# Shaping an antibody against a bacterial DUF5615 protein

The target was a bacterial protein containing a DUF5615 domain, and the binder was an antibody Fv, a pair of heavy and light variable domains.

Target sequence: MTIRLYLDEDVRPLLATVLRSRGYDVLTAAEAGRTGEPDLNQLEYAASEGRAFVTHNIRDFQRLAKEYGQQGLRHGGIVFAPQMPFKDLLRLTLRMLSQVGEEAFQDRVEWLTRFHG

Starting Fv: VH: EVQLQESGPSLVKPSQTLSLTCSVTGDSIEYYGWSWIRKFPGNKLEYMGYITYNGGTNYHPSLKSRISITRDTSKNQYYLQLNSVTTEDTATYYCARNLGRYWGQGTSVTVSS VL: DIVLTQSPATLSVTPGDSVSLSCRASQSVYSDLHWYQQKSHESPRLLIKYASQLVSGIPSRFSGSGSGTDFTLSINSVETEDFGMYFCQQSFDDSYTFGGGTKLEIK

In silico complex, binder last:
Amino acid sequence: MTIRLYLDEDVRPLLATVLRSRGYDVLTAAEAGRTGEPDLNQLEYAASEGRAFVTHNIRDFQRLAKEYGQQGLRHGGIVFAPQMPFKDLLRLTLRMLSQVGEEAFQDRVEWLTRFHG
Amino acid sequence: EVQLQESGPSLVKPSQTLSLTCSVTGDSIEYYGWSWIRKFPGNKLEYMGYITYNGGTNYHPSLKSRISITRDTSKNQYYLQLNSVTTEDTATYYCARNLGRYWGQGTSVTVSS
Amino acid sequence: DIVLTQSPATLSVTPGDSVSLSCRASQSVYSDLHWYQQKSHESPRLLIKYASQLVSGIPSRFSGSGSGTDFTLSINSVETEDFGMYFCQQSFDDSYTFGGGTKLEIK
């Protein structure tokens, strides 16, 4: 079972387009009508959908991920992605999707850069 | 909140190197892309280049032979060097976080003899 | 290089008018097109990201549309604080090219 993604509003929409053309299930904050919502609401929504949350907003979501873990709350995974050229963003995301299944990714907090090859 | 501030000389002579510093507060420069943009007299904007989270750089092709963007993560600063300046390099220089959500206030640089 | 052509170069309007500013790319940039406002003596201000996403804190009278090569910034009922320069910028490739700008001025 492949990880389903929820992309934060500042993650490049082209990533969703390319990933979907390859058969992956990807939703963006813009497509969900949630642009501008508080960071906690974004994480809660992704978790309620069973989607891994991909964000460039590292500082704020590191804090929220820690709070989630301390409270025993469940989520579909959180992926911290530094801002990078699209080729790197796509390559690393595809590697993550090929290396980890959805069940194993639940409650994980990962740096996208861990998936360098 | 995230703030950027440019600093450097306001006057540079032709053929010299223009050196500018962007000081960043409110977040770590390690996690983002950081750019230099300039506005010419006549209100034209030019994207000069950027430095990425891992120190990789990308430059506007017309500047590639004389531009360098570097950073010092321990100081939370990044830098512009533009070699062999001419009067055509007279502009207001801005530092910014990609994608343009946060900008410095700009610094005016005049190149003249 | 991707060239962004903005039109018109200057647009003279009366407060309360609704206007549209055009940006055309020399090749498809998909939705990787952003709109900025720059008033005199200020830094550029991001209005619209990814063609149509209104940035938090920007008035709802601003909107963006388009994809591929043709993009539009619309201002519904121009206010006096809206006068200034408007730029489009593409982020599809790493050149991050700006358009030449449209000046919005009081008639």
């Amino acid at each position: 079972m492949t990880i389903r993604l929820y992309l934060d509003e500042d993650v490049r929409p082209l990533l969703a387009t390319v990933l979907r053309s390859r058969g992956y299930d990807v939703l963006t904050a813009a497509e969900a009508g949630r642009t501008g919502e508080p960071d906690l609401n974004q994480l809660e929504y992704a978790a309620s959908e069973g989607r891994a949350f991909v964000t460039h907003n590292i500082r704020d979501f590191q804090r929220l991920a820690k709070e989630y873990g301390q409270q025993g709350l469940r989520h579909g995974g959180i992926v911290f992605a530094p801002q990078m050229p699209f080729k790197d963003l796509l390559r690393l995301t595809l590697r993550m999707l090929s290396q980890v299944g959805e069940e194993a990714f639940q409650d994980r907090v990962e740096w996208l850069t861990r998936f360098h090859g | 909140e995230v703030q950027l501030q440019e600093s450097g000389p306001s006057l540079v002579k032709p053929s010299q190197t223009l050196s500018l510093t962007c000081s960043v507060t409110g977040d770590s420069i390690e996690y983002y892309g950081w750019s230099w943009i300039r506005k010419f007299p006549g209100n034209k904007l030019e994207y000069m280049g950027y430095i990425t989270y891992n120190g990789g750089t990308n430059y506007h092709p017309s500047l590639k032979s004389r531009i360098s963007i570097t950073r010092d993560t321990s100081k939370n600063q990044y830098y512009l060097q533009l070699n062999s300046v001419t009067t055509e390099d007279t502009a207001t220089y801005y530092c910014a976080r990609n994608l343009g959500r946060y900008w410095g206030q700009g610094t005016s640089v005049t190149v003249s003899s | 290089d991707i060239v962004l052509t903005q039109s018109p170069a200057t647009l003279s309007v009366t407060p309360g008018d609704s206007v549209s500013l055009s940006c055309r790319a020399s090749q498809s940039v998909y939705s990787d097109l952003h709109w900025y406002q720059q008033k005199s003596h200020e830094s550029p201000r991001l209005l619209i990201k990814y063609a149509s996403q209104l940035v938090s804190g920007i008035p709802s009278r601003f909107s963006g549309s388009g994809s591929g090569t043709d993009f539009t910034l619309s201002i519904n009922s121009v206010e006096t604080e809206d006068f200034g320069m408007y730029f489009c910028q593409q982020s599809f490739d790493d050149s991050y090219t700006f358009g030449g700008g449209t000046k919005l001025e009081i008639k």

The site had two main patches. The light chain faced a charged loop bearing target Glu9, Asp10 and Arg12, followed by helical Pro13 and Leu14. The heavy chain faced the loop from target Pro82 to Pro85, along with Ile58, Arg59, Trp111 and Thr113. Numbering runs sequentially along each chain and follows no antibody scheme.

All structures and binding effects described here came from computation, with nothing measured at the bench. Each mutant was built on the best design so far, the current lead, and compared with it.

## The aromatic residues of the CDRs

The first replacement was light Y50R, at a CDR-L2 tyrosine that rested against target Arg12 and Pro13. The mutant was predicted to bind far worse, and no reliable bound structure emerged. Arginine probably suited the spot poorly because it removed a flat packing surface and put positive charge beside Arg12.

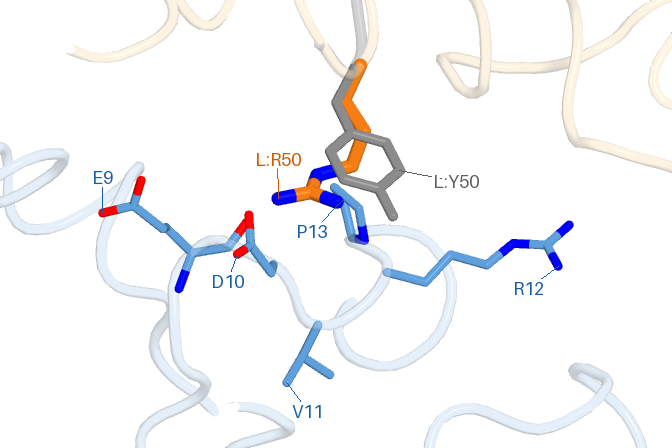
Light Y50R overlaid on the earlier pose near target Glu9 to Pro13, with the old side chain gray, the new one orange and target residues blue. Only one of the repeated predictions is pictured each time, with dashes for its possible hydrogen bonds; a bond that most other predictions lack is treated as absent in the text.

Heavy Y50F took the hydroxyl from a CDR-H2 tyrosine that only grazed target Pro85. This was expected to hurt badly, and the model could not place the antibody with confidence. So slight a contact did not explain so large a loss.

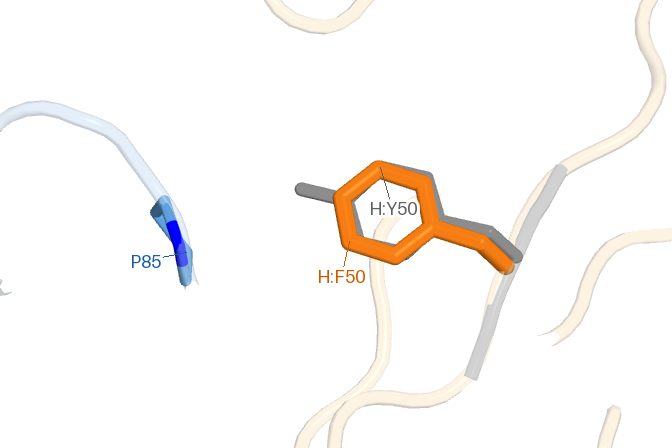
Heavy Y50F beside target Pro85.

Heavy Y31F was paired with light F92Y. Heavy Tyr31 lay against target Ile58 and Trp111 and shared a backbone-to-backbone hydrogen bond with Gln83, while light Phe92 touched target Leu14 and bonded through its backbone to Arg12. The pair was a poorer predicted binder. Heavy Phe31 kept those contacts, and heavy Arg101 gained a salt bridge to target Asp10, but light Tyr92 retained only the hydrogen bond. Losing the nonpolar contact with Leu14 may have mattered, though neither replacement was tested alone.

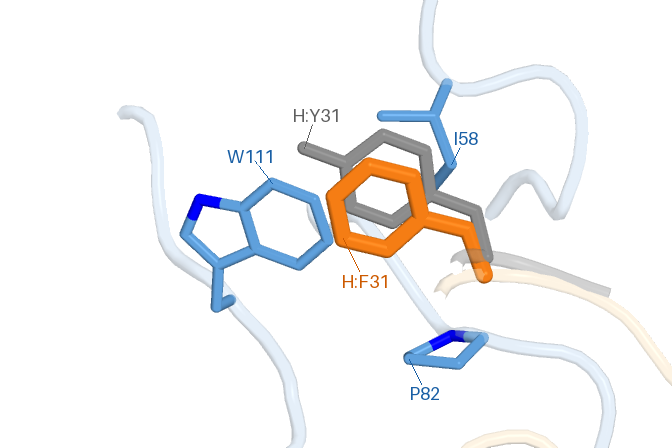
Heavy Y31F with target Ile58, Pro82 and Trp111.

Heavy Y53L put leucine in place of a CDR-H2 ring nestled against target Pro82, Met84 and Thr113. It was predicted to be strongly deleterious, leaving no trustworthy pose. A shorter, branched side chain may have been unable to span those residues.

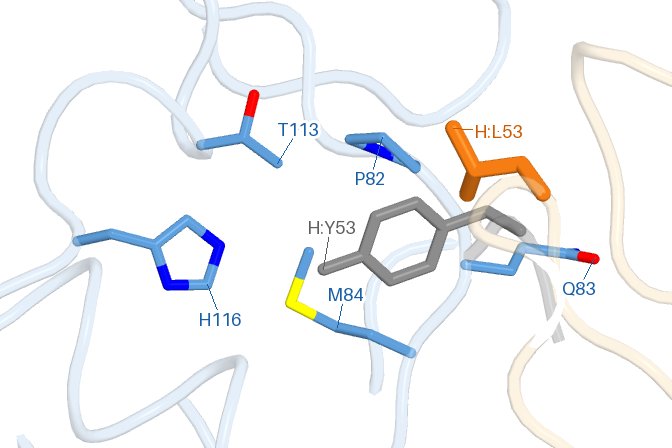
Heavy Y53L overlaid on the earlier pose, with target Pro82, Gln83, Met84, Thr113 and His116.

At the same position, heavy Y53F kept the ring and removed only the hydroxyl. This mutant was also predicted to bind far worse, again without a dependable complex. A ring alone appeared insufficient, suggesting that tyrosine's full reach or polar tip mattered, although no hydrogen bond had been identified for it.

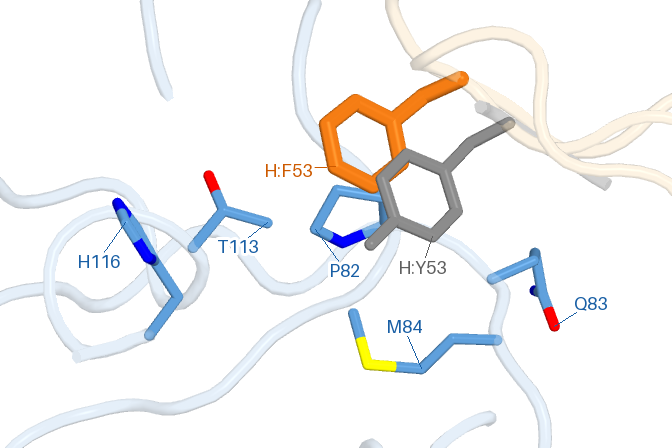
Heavy Y53F with target Pro82, Gln83, Met84, Thr113 and His116.

Heavy Y53N then came with heavy Y32G, which removed the side chain leaning on target Gln83. Together they were expected to hurt severely, and the binding orientation became uncertain. Both stripped aromatic surface from the same target loop, a plausible cause, but their shares could not be separated.

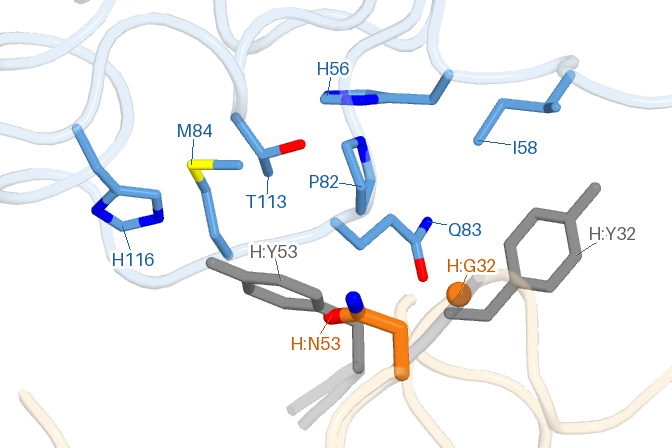
Heavy Y53N and Y32G overlaid on the earlier pose, near target His56, Ile58, Pro82 to Met84 and Thr113.

Heavy D27Y and Y31W enlarged two CDR-H1 residues: Asp27, which brushed target Arg59, and Tyr31, which sat on target Ile58 and Trp111. The result was a much poorer predicted binder with no convincing placement. Crowding could have been responsible, as could the loss of negative charge near Arg59.

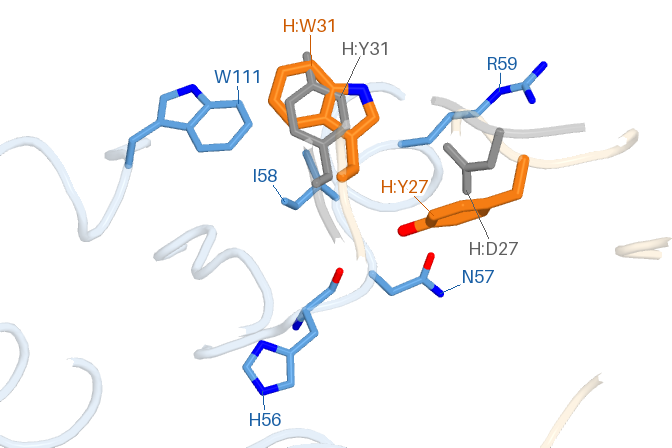
Heavy Y31W and D27Y with target His56 to Arg59 and Trp111.

## Around target Arg12 and Gln83

Light D32S replaced a CDR-L1 aspartate that lay against target Arg12 and formed a salt bridge with it. The change was predicted to be highly deleterious, and the model settled on no clear complex. Short, neutral serine could not supply a countercharge, which likely explained the loss. The starting design remained the current lead.

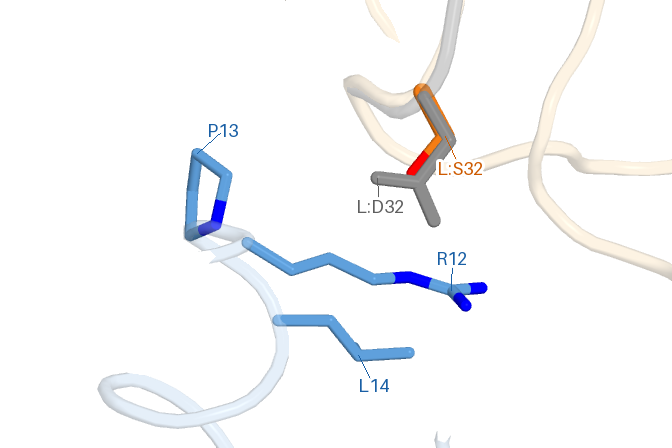
Light D32S overlaid on the earlier pose, with target Arg12, Pro13 and Leu14.

Heavy G33I was combined with heavy Y50R. Gly33 had offered a backbone hydrogen bond to target Gln83, and Tyr50 had its glancing contact with target Pro85. The mutant was predicted to bind better and became the current lead.

Heavy Ile33 kept the hydrogen bond and added packing against target Gln83 and Met84, while heavy Arg50 had no lasting target contact. Nearby, heavy Asp27 settled against target Arg59, heavy Tyr31 reached target Pro82, and heavy Thr52 bonded to the Gln83 backbone. Light Tyr30 and Phe92, however, let go of target Leu14, and light Ser91 lost its backbone bond to target Arg12. Filling the space beside glycine was a plausible source of the gain, but neither replacement was isolated. Heavy Tyr50 was evidently dispensable in this combination.

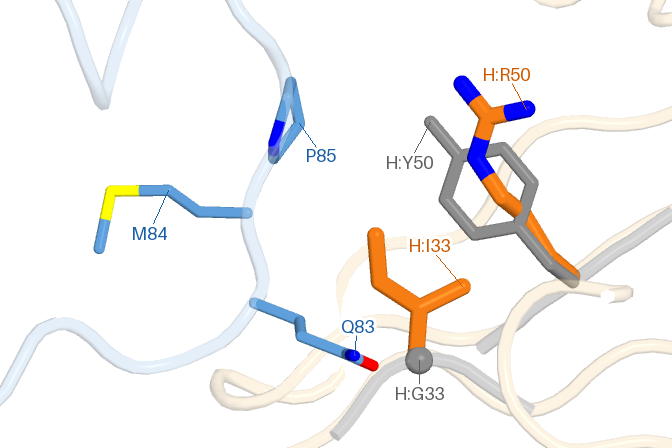
Heavy G33I and Y50R with target Gln83, Met84 and Pro85.

Heavy N98S shortened a CDR-H3 asparagine that, in the current lead, pressed against target Gln83. It was predicted to be beneficial and was carried forward. Heavy Ser98 made a backbone hydrogen bond to Gln83, as asparagine had in the starting design. The smaller side chain may have made room for that bond to return once heavy Ile33 was present.

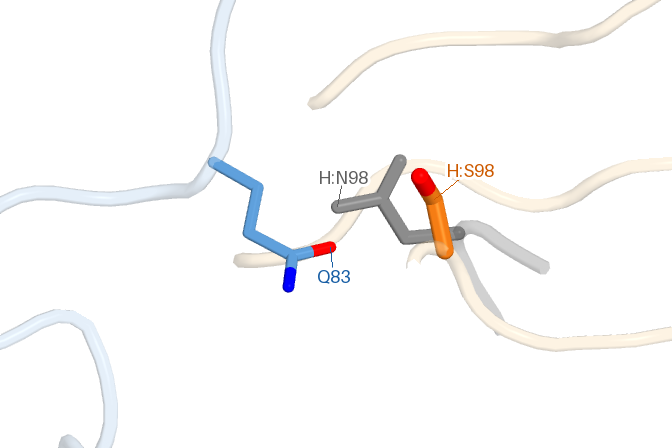
Heavy N98S beside target Gln83.

## The flanking loops and framework

Light S52T added a methyl group to a CDR-L2 serine that had no persistent contact with the target. It was predicted to be neutral and was not kept. Threonine also stayed clear of the target, consistent with the lack of effect.

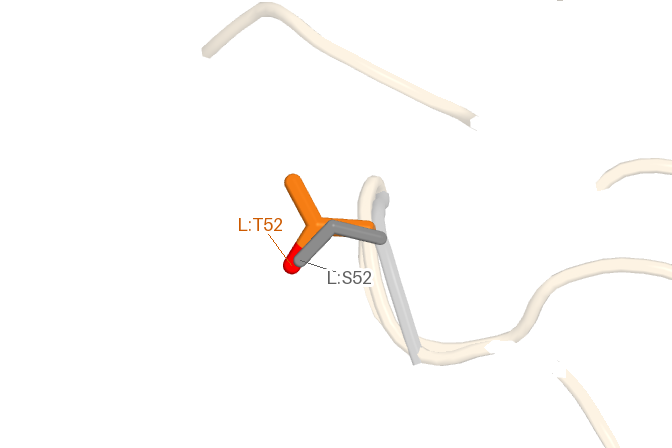
Light S52T, with no target residue close enough to be drawn.

Heavy G26R and Y32H altered the glycine whose backbone bonded to target Arg59 and the tyrosine lying on target Gln83. This mutant was predicted to bind far worse. Heavy Arg26 merely skimmed Arg59, heavy His32 traded Gln83 for a faint contact with target His56, and heavy Thr52 lost its bond to the Gln83 backbone. Repulsion between the arginines and a looser hold on Gln83 could each have contributed.

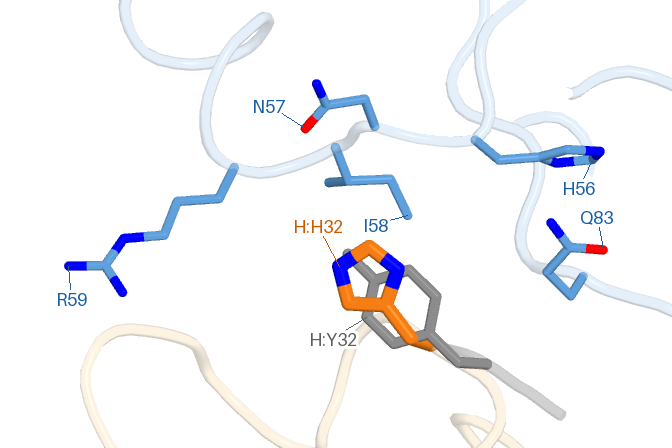
Heavy Y32H with target His56 to Arg59 and Gln83.

Light K49P replaced a framework lysine that lay against target Glu9 and made salt bridges to both Glu9 and Asp10. It was expected to hurt. Proline made no sustained target contact, so the missing charge pairs were the likely cause, though its rigid ring might also have strained the backbone.

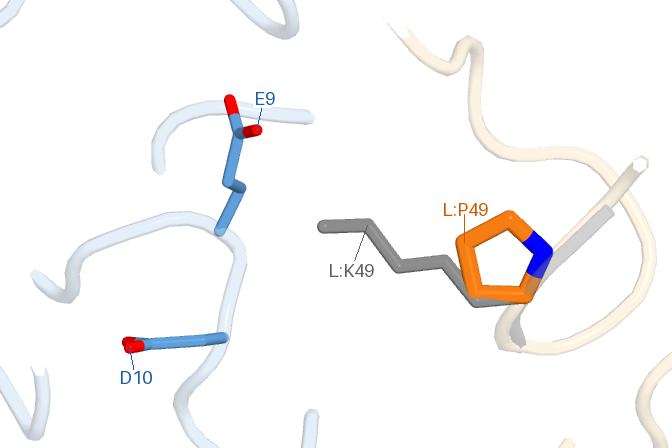
Light K49P with target Glu9 and Asp10.

Heavy Y53L returned, now with light Y50F. The heavy tyrosine covered target Pro82, Met84 and Thr113, and the light tyrosine by now touched target Asp10 as well as Arg12 and Pro13. The pair was a far poorer predicted binder and yielded no credible pose. Heavy Y53L alone had done the same in the starting design, so little could be inferred about light Y50F.

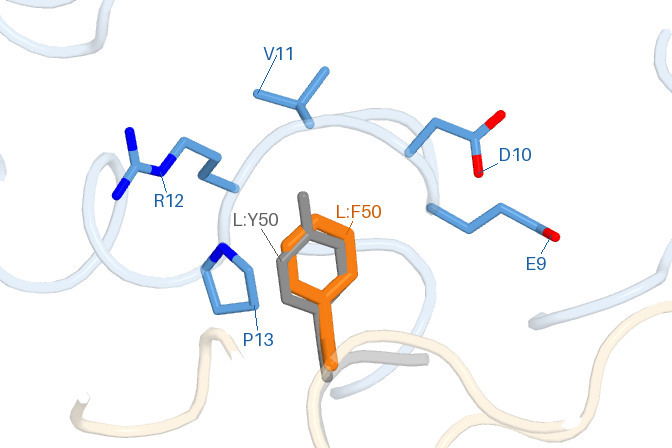
Light Y50F with target Glu9 to Pro13.

Heavy N58A in CDR-H2 and light S95V in CDR-L3 swapped two polar residues, neither in steady contact with the target, for nonpolar ones. The mutant was predicted to bind better and became the current lead. Neither new side chain engaged the target. Elsewhere, light Tyr30 regained target Leu14, light Tyr50 bonded to the backbone of target Asp10, and light Asp32 lost its packing against target Arg12 but kept the salt bridge. The benefit was presumably indirect, perhaps through loop positioning, and could not be assigned to either replacement.

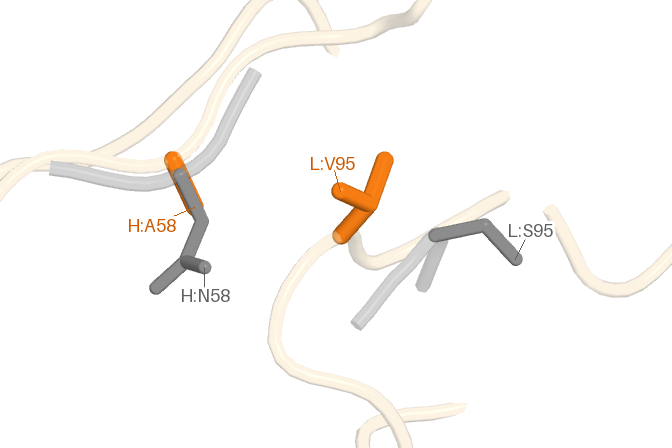
Heavy N58A and light S95V, with no target residue close enough to be drawn.

## The whole interface

The best design carried heavy G33I, Y50R, N58A and N98S, plus light S95V. It was predicted to bind far better than the starting antibody, with a confidently modelled interface.

Final Fv: VH: EVQLQESGPSLVKPSQTLSLTCSVTGDSIEYYIWSWIRKFPGNKLEYMGRITYNGGTAYHPSLKSRISITRDTSKNQYYLQLNSVTTEDTATYYCARSLGRYWGQGTSVTVSS VL: DIVLTQSPATLSVTPGDSVSLSCRASQSVYSDLHWYQQKSHESPRLLIKYASQLVSGIPSRFSGSGSGTDFTLSINSVETEDFGMYFCQQSFDDVYTFGGGTKLEIK

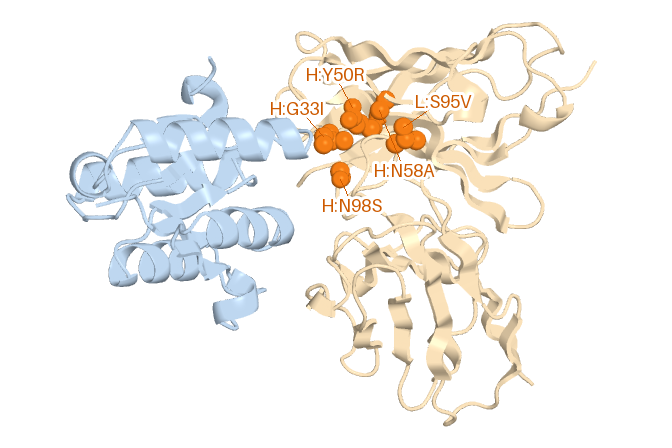
The final complex, with the target pale blue, the binder pale orange and side chains that differ from the start as orange spheres.

On the heavy chain, the predictions favored surrounding target Gln83 with hydrogen bonds from positions 31, 33, 52 and 98. Small serine suited position 98, and isoleucine at 33, introduced together with Arg50, added nonpolar packing on target Met84. Position 53 called for tyrosine against target Pro82, Met84 and Thr113, with even phenylalanine falling short. Paired replacements gave more tentative support for keeping heavy Gly26, Asp27, Tyr31 and Tyr32.

On the light chain, the predictions favored complementary charges: Asp32 for target Arg12, and Lys49 for target Glu9 and Asp10. Tyr50 supplied a ring against target Arg12 and Pro13, while Tyr30 and Phe92 covered target Leu14. The changes to avoid were breaking those salt bridges, shrinking the aromatic residues along the target's Pro82 to Met84 loop, and placing positive charge beside target Arg12 or, less certainly, Arg59.